# Nanobody variants against the phosphocarrier protein HPr

The surface that this nanobody covered on HPr, a phosphocarrier protein from the Terrabacteria group, ran from a helical patch with exposed hydrophobic side chains to a strand and loops rich in charged residues. All structures and effects described here came from computation, and none was measured in an experiment.

Target sequence: MIETTVTIREKVGLHARPAADLVQLAAKLPCRITVEAGGKKADAKSILQVMALGIKFGQDLTVRADGEGEAAALEQIVALLGAEQ

Starting nanobody sequence: QVQLVESGGGSVQAGGSLRLSCAASGSTLSDYIMAWFRQAPGKGREGVAVIGLEILYADAVKGRFTISQDNAKNTLYLQMNSLKPEDTAMYYCAAEKIIYDDGSWPSRSTTVYWGQGTQVTVSS

Predicted structure:
């Protein structure tokens, strides 16, 4: 299991469209992906859980990857979350 | 194929309480991630409460709303206390089919089912 923290720089935060992009990527990965912010944890493969986090611009999101290909998975998710638009 | 029917909405003055119900048929709720979402006029649909890895609440409702599930009655509830005008919205029950493997992989989200919604109106 590995983890890292990403500051959300998407101006609109992690709402419907950015949340769907995260879930779509996570669903393709072979390991468990968990995201945490503000004391709330969500399975990144679940759109309902990710949307319920309500992450805003400037908040930190901790991403955890556990299992097969965890390092590559974490790298892909961090790249997605750090990309502009 | 789960069907979801919300009830319990209505009009109430600020400070009041309402309890929403979501009756499920066609499938057992325990097989799903269950949630309440809401949509105010002119806004996007937002999460209110979810029973997932843990119970999650939107910051705006934490401490005032309680989500619960009665598997024997196949019903999801949302107890809403200390209601505010900004809680005014159409409230939707949602069920997400996902396979949580206790240590085995992969886990996947497949389908989200939505109810038709129940209106909650909170007046000053």
């Amino acid at each position: 299991m590995i983890e890292t923290t990403v500051t959300i720089r998407e101006k609109v935060g992690l709402h419907a469209r950015p949340a769907a992009d995260l879930v779509q990527l996570a669903a393709k990965l072979p390991c468990r992906i968990t995201v945490e912010a503000g004391g709330k944890k969500a399975d990144a493969k679940s759109i309902l859980q990710v949307m319920a986090l309500g992450i805003k611009f400037g908040q930190d999101l901790t991403v955890r990857a556990d299992g097969e290909g965890e390092a590559a998975a974490l790298e892909q998710i961090v790249a997605l979350l750090g990309a502009e638009q | 194929q789960v069907q979801l029917v919300e009830s319990g909405g209505g009009s109430v003055q600020a400070g009041g309480s309402l309890r929403l119900s979501c009756a499920a048929s066609g499938s057992t709720l325990s097989d799903y991630i269950m949630a309440w979402f809401r949509q105010a006029p002119g806004k996007g649909r937002e999460g209110v409460a979810v029973i997932g890895l843990e119970i999650l609440y939107a910051d705006a409702v934490k401490g005032r709303f309680t989500i619960s599930q009665d598997n024997a009655k196949n019903t999801l509830y949302l107890q809403m206390n200390s209601l505010k005008p900004e809680d005014t919205a159409m409230y939707y029950c949602a069920a997400e089919k996902i396979i949580y493997d206790d240590g085995s992989w992969p886990s996947r989200s497949t389908t989200v089912y939505w109810g038709q919604g129940t209106q909650v109106t909170v007046s000053s």

Residues are numbered sequentially along each chain, not by an antibody scheme. Each trial was built on the current lead, the best design up to that point, and compared with it.

## CDR1 and CDR3 around the target's helix

Trial 1 changed Ile33 to Leu in CDR1, and the predicted effect was neutral. Isoleucine had rested against target Gln49, and leucine reached target Leu48 as well, but binder Ile98 lost its contact with target Ser46. The two similarly sized aliphatic side chains appeared interchangeable, and the starting design remained the current lead.

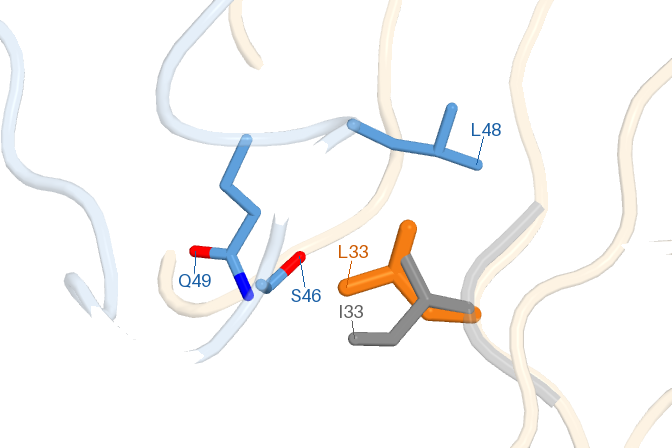
Ile33 to Leu near target Ser46, Leu48 and Gln49, with the old side chain gray, the new one orange and target residues blue. In every panel, a dashed line is a polar contact in that particular model; only those that persist from model to model count as bonds in the text.

Trial 2 combined Trp105 to Ile, Pro106 to Lys and Val112 to Pro in CDR3, with a positive predicted effect. Position 105 traded target Arg32 for Lys45, while position 106 still made no lasting contact. Pro112 covered target Ile47 and Leu48, where valine had met only Leu48. Binder Leu53 also gained target Lys41, and binder Ser107 lost its backbone hydrogen bond to target Lys45. Wider hydrophobic coverage may have helped, but no mutation could be credited alone. All three were carried forward.

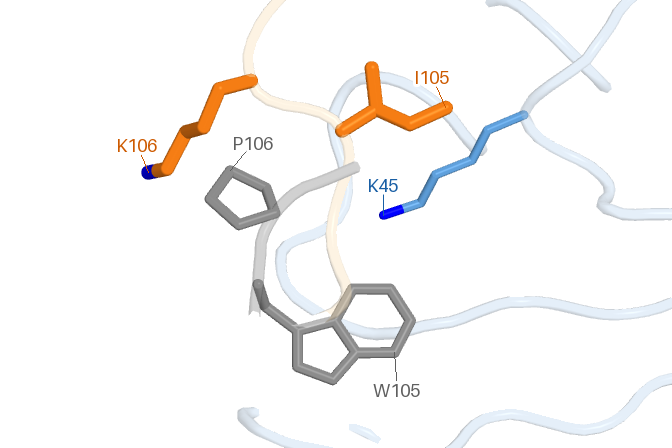
Trp105 to Ile and Pro106 to Lys, with target Lys45.

## Binder positions around target Leu48 and Ala52

In trial 3, Val50 to Gln and Tyr57 to His in CDR2, together with Arg108 to Thr in CDR3, had a strongly negative predicted effect. Val50 had lain against target Ala52, Tyr57 had made a backbone hydrogen bond to target Lys40, and Arg108 had grazed target Gln24 and Ala27. The variant could not be placed reliably on HPr. A longer, polar glutamine might suit the small nonpolar Ala52 poorly, although its share was not isolated.

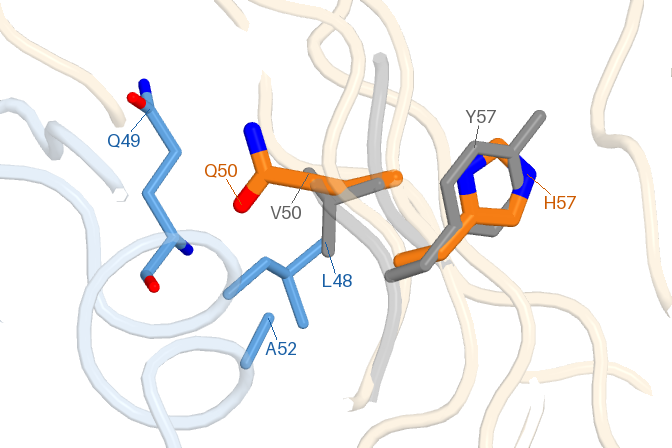
Val50 to Gln and Tyr57 to His, with target Leu48, Gln49 and Ala52.

For trial 4, Ala95 to Gly in CDR3, the predicted effect was strongly negative. Alanine had only brushed target Leu48, yet the variant had no dependable binding arrangement. So faint a contact did not explain the result, and glycine may instead have loosened the base of the loop.

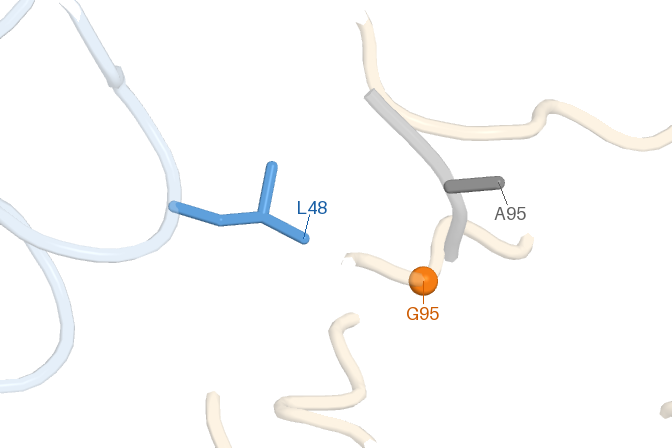
Ala95 to Gly beside target Leu48.

Trial 5 changed Ala35 to Lys in CDR1, and its predicted effect was also strongly negative. Alanine had sat just within reach of target Leu48, and with lysine no convincing complex emerged. A long, charged side chain probably could not be accommodated so near the hydrophobic patch.

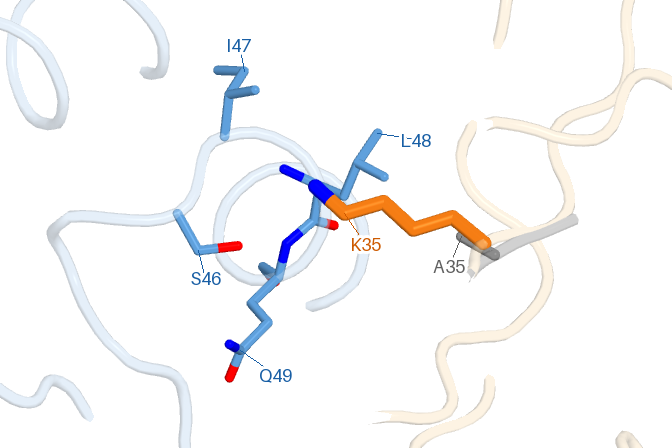
Ala35 to Lys, with target Ser46, Ile47, Leu48 and Gln49.

## The target's loops and neighboring strands

Trial 6 returned Ile105 to Trp in CDR3, and the predicted effect was positive. Isoleucine had leaned on target Lys45, whereas tryptophan lay against target Cys31 and Arg32 and made a backbone hydrogen bond to Lys45. Binder Lys106 now touched target Lys28 and Pro30 and bonded backbone to backbone with target Leu29. The broad indole ring plausibly settled this whole stretch, outweighing the contacts lost between binder Ile33 and target Gln49 and between binder Leu53 and target Lys41. This variant became the current lead.

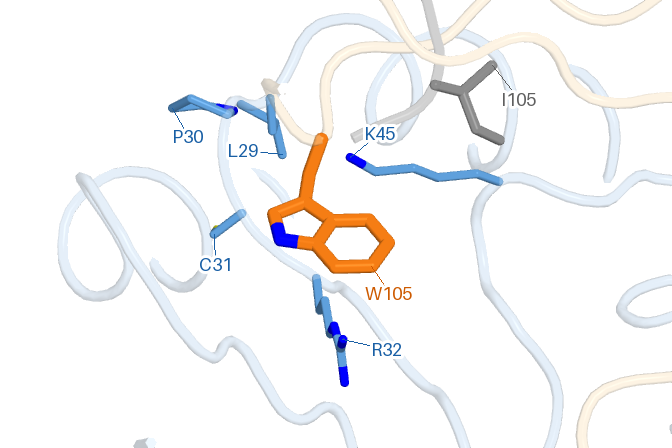
Ile105 to Trp, with target Leu29, Pro30, Cys31, Arg32 and Lys45.

Leu56 to Asn in CDR2 gave trial 7 a positive predicted effect. Leucine had rested on target Lys40 and Lys41. Asparagine kept the Lys40 contact and hydrogen-bonded to the backbone of Lys41, while binder Tyr57 gained a backbone hydrogen bond to Lys40. A small amide can pair with exposed backbone groups as leucine cannot, which probably suited this strand. Asn56 joined the current lead.

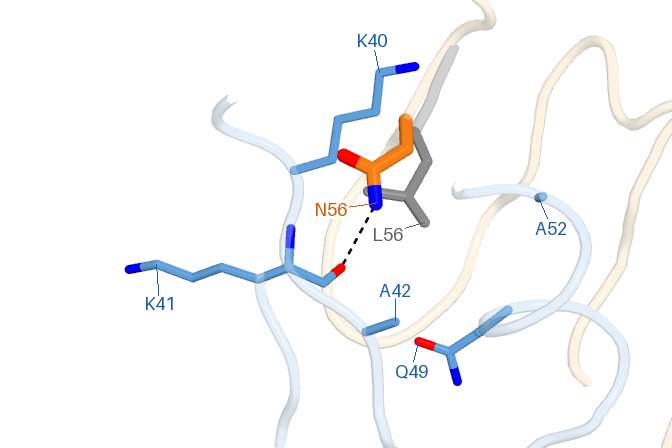
Leu56 to Asn near target Lys40, Lys41 and Ala42.

## CDR3 contacts and a CDR2 salt bridge

Trial 8 made three CDR3 mutations, Glu96 to Gln, Tyr100 to His and Lys106 to Val, with a strongly negative predicted effect. Glu96 had hydrogen-bonded to target Ser46 and the backbone of Ile47 and Leu48, and of those bonds glutamine kept only the first. His100 lost tyrosine's hydrogen bond to target Asp43. Val106 retained target Pro30 but gave up Lys28 and Leu29. With hydrogen bonds lost at every mutated position, the blame could not be assigned to one.

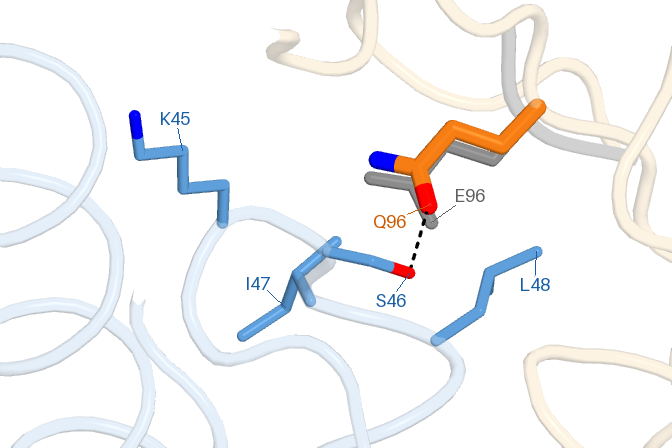
Glu96 to Gln, with target Lys45, Ser46, Ile47 and Leu48.

Trial 9 joined Asp59 to Lys in CDR2 with Trp105 to Asp and Lys106 to Leu in CDR3. The predicted effect was strongly negative. Reversing the charge at position 59 removed a salt bridge to target Lys40. Asp105 formed one with target Arg32 but lacked tryptophan's packing and backbone bond. Leu106 held only target Pro30, and binder Ser107 lost its backbone bond to target Ala27. The new charge pair apparently could not offset these combined losses.

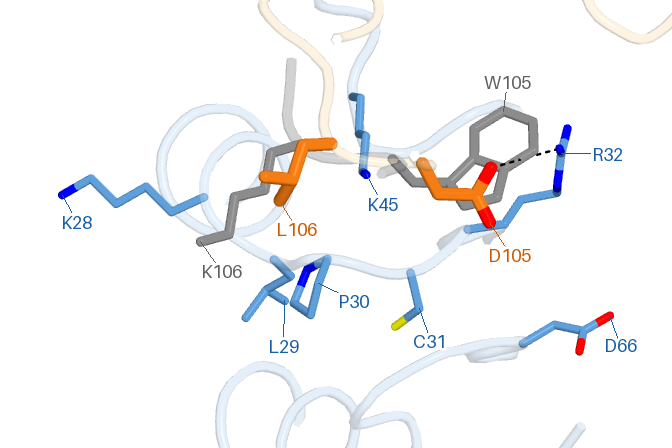
Trp105 to Asp and Lys106 to Leu, with target Lys28 through Arg32 and Lys45.

In trial 10, Tyr100 to Glu in CDR3 had a negative predicted effect. Tyrosine's hydrogen bond to target Asp43 disappeared, and glutamate found no stable partner. Binder Trp105 and Lys106 also lost target Cys31 and Pro30, respectively. A carboxylate cannot donate a hydrogen bond as the tyrosine hydroxyl can, and Asp43 probably repelled it.

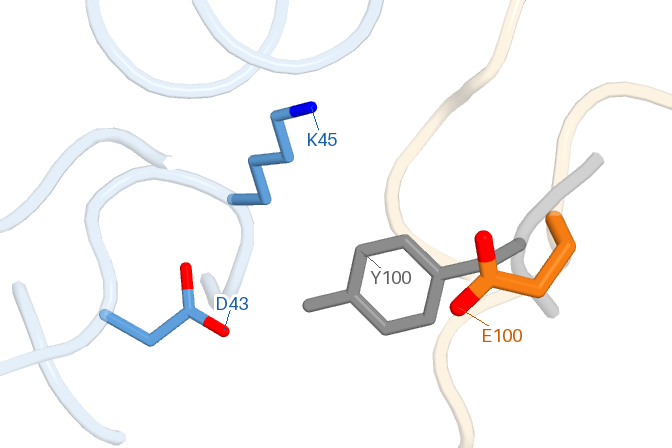
Tyr100 to Glu near target Asp43 and Lys45.

The predicted effect of trial 11, Pro112 to Trp in CDR3, was strongly negative. Proline had fitted against target Ile47 and Leu48, but tryptophan only skimmed Ile47. A new contact between binder Ser107 and target Ala27 did not compensate. Hydrophobicity alone seemed insufficient here, with the compact ring fitting better than the bulky one.

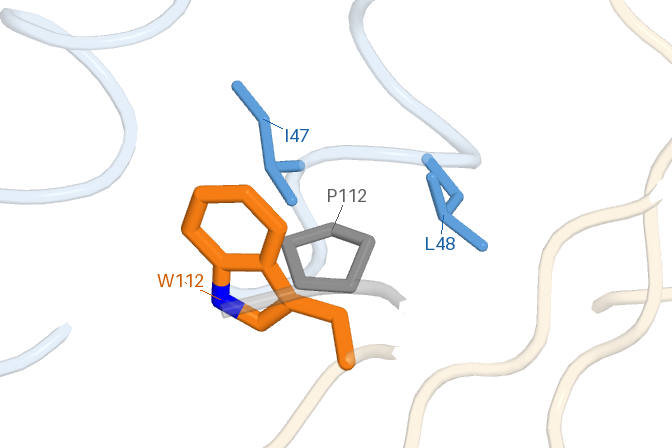
Pro112 to Trp beside target Ile47 and Leu48.

## Binder glutamates facing the target's backbone

Trial 12 changed Glu54 to Gln in CDR2, for a strongly negative predicted effect. Glutamine still lay against target Lys41, but the hydrogen bond moved from that residue's backbone to the backbone of target Gly39. Farther away, binder Ile98, Tyr100 and Trp105 lost contacts with target Ser46, Asp43 and Cys31, respectively. Since the two side chains are nearly the same shape, the negative charge probably mattered beside this lysine-bearing strand.

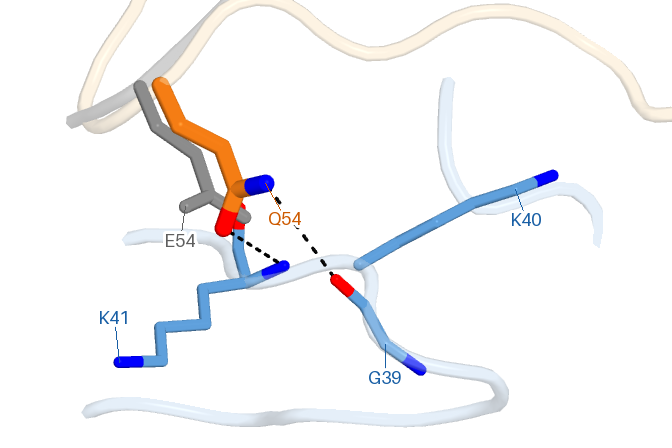
Glu54 to Gln, with target Gly39, Lys40 and Lys41.

With Glu54 to Tyr in trial 13, the predicted effect was again strongly negative. Tyrosine rested on target Lys40 without the bond to Lys41, and the nanobody shifted. Binder Leu53 lost target Ala42 and its backbone bond to target Gln49, while binder Ile98 left target Ser46. Aromatic packing seemed a poor substitute for glutamate's polar anchor.

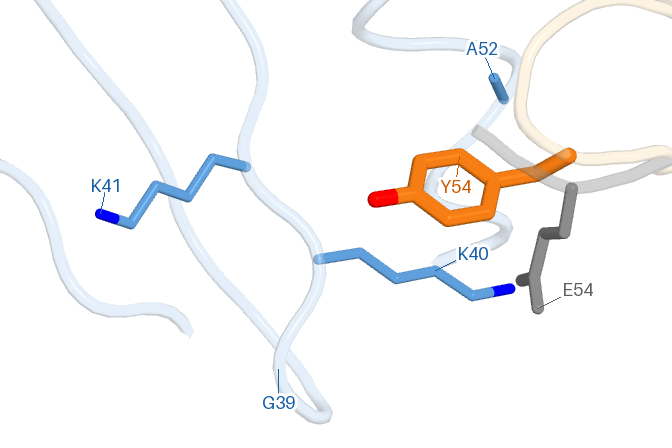
Glu54 to Tyr, with target Gly39, Lys40, Lys41 and Ala52.

Trial 14, Glu96 to Tyr in CDR3, produced a strongly negative predicted effect. Glutamate had bonded to target Ser46 and the backbone of Ile47 and Leu48, whereas the variant yielded no trustworthy placement. Free backbone NH groups at the start of a helix favor a carboxylate, and a large, neutral ring probably could not fill that role.

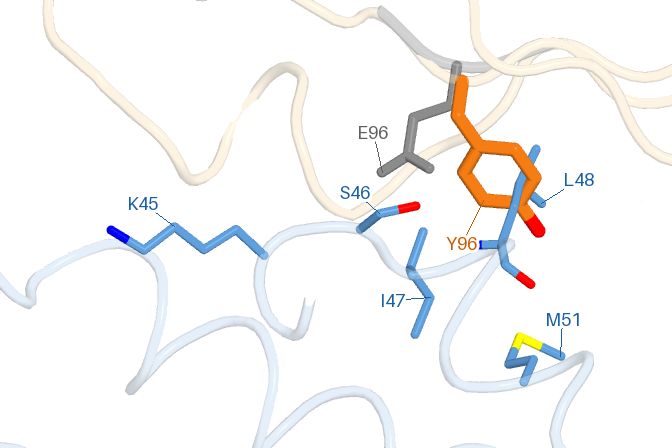
Glu96 to Tyr near target Ser46, Ile47 and Leu48.

Glu54 to Lys reversed a CDR2 charge in trial 15, and the predicted effect was strongly negative. Where glutamate had gripped target Lys41, lysine left the nanobody without a reliable orientation. Repulsion from target Lys40 and Lys41 was a likely cause, consistent with the cost of both neutral replacements.

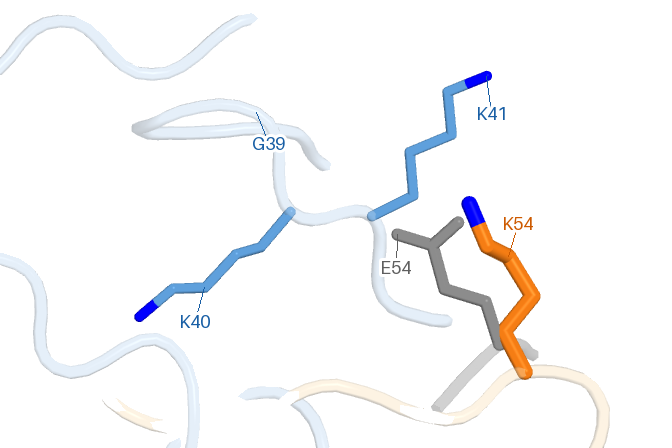
Glu54 to Lys, with target Gly39, Lys40 and Lys41.

Trial 16 made Glu96 to Gln on its own, with a negative predicted effect. Glutamine kept the hydrogen bond to target Ser46 and still touched Leu48, but the bonds to the helix backbone were gone. This supported a preference for the carboxylate. The penalty was smaller than in trial 8, suggesting that one or both of the other mutations there had added to it.

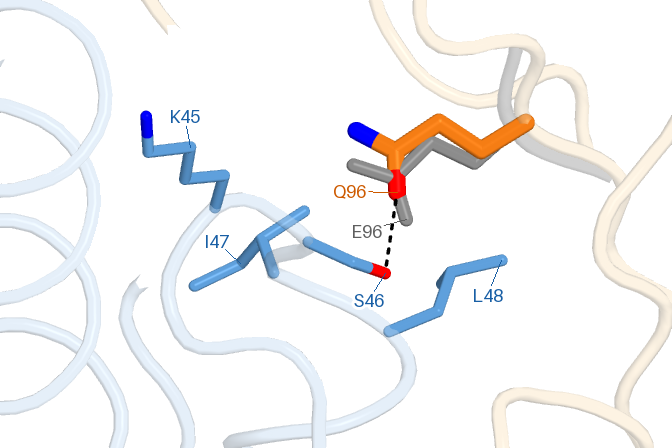
Glu96 to Gln beside target Ser46, Ile47 and Leu48.

## CDR1 beside target Gln49

In trial 17, the predicted effect of Ile33 to Phe was negative. Isoleucine had nestled against target Gln49, while phenylalanine made only glancing contact with Leu48 and Gln49, although binder Leu53 gained target Thr34. Given that leucine had been tolerated, the larger, flat ring probably fitted less well than an aliphatic side chain.

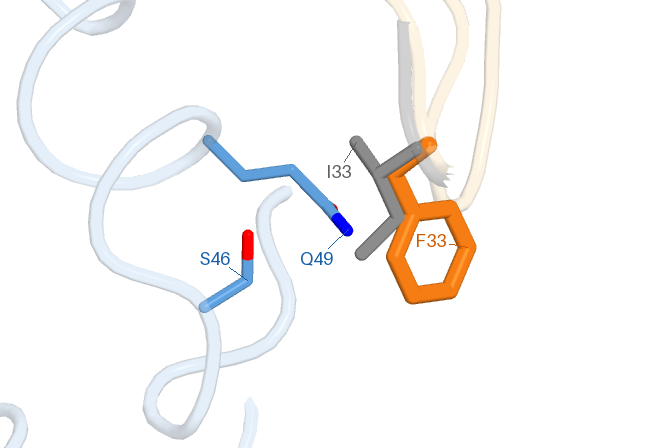
Ile33 to Phe, with target Ser46 and Gln49.

## The whole interface

The best design was the one from trial 7, which ranked far above the start and had a confidently predicted interface. It carried Leu56 to Asn, Pro106 to Lys and Val112 to Pro, with the original tryptophan at position 105.

Final nanobody sequence: QVQLVESGGGSVQAGGSLRLSCAASGSTLSDYIMAWFRQAPGKGREGVAVIGLEINYADAVKGRFTISQDNAKNTLYLQMNSLKPEDTAMYYCAAEKIIYDDGSWKSRSTTPYWGQGTQVTVSS

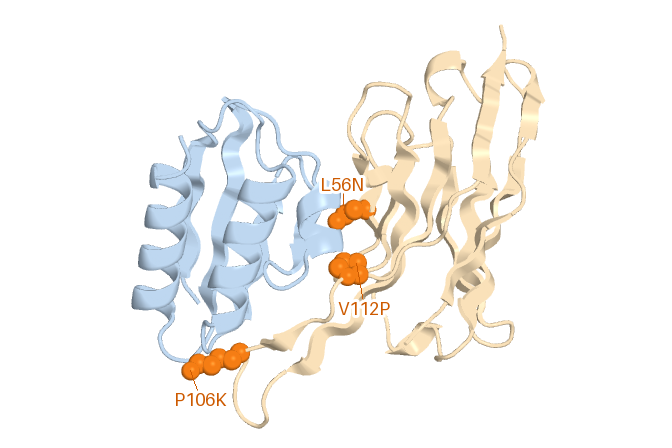
The final complex, with HPr pale blue, the nanobody pale orange and the side chains that differ from the start as orange spheres.

Around target Ile47 and Leu48, the predictions favored a close hydrophobic fit. Binder Phe37, Ala94 and Trp114 lined this patch but were never varied. Nearby, the preferred binder residues were a compact proline at 112, alanines at 35 and 95, and isoleucine or leucine at 33.

For the polar surface, they favored binder Glu96 at the start of the target's helix, Glu54 and Asn56 along the backbone of target Lys41, and a hydrogen-bond donor, Tyr100, facing target Asp43. A broad aromatic Trp105 suited target Cys31 and Arg32. Binder Val50, Asp59 and Lys106 also made contacts worth keeping, though they were varied only in combinations.

The predictions argued against removing the negative charge at binder positions 54 and 96, placing an acid opposite target Asp43, introducing glycine at binder position 95, or putting large side chains at binder positions 33, 35 and 112.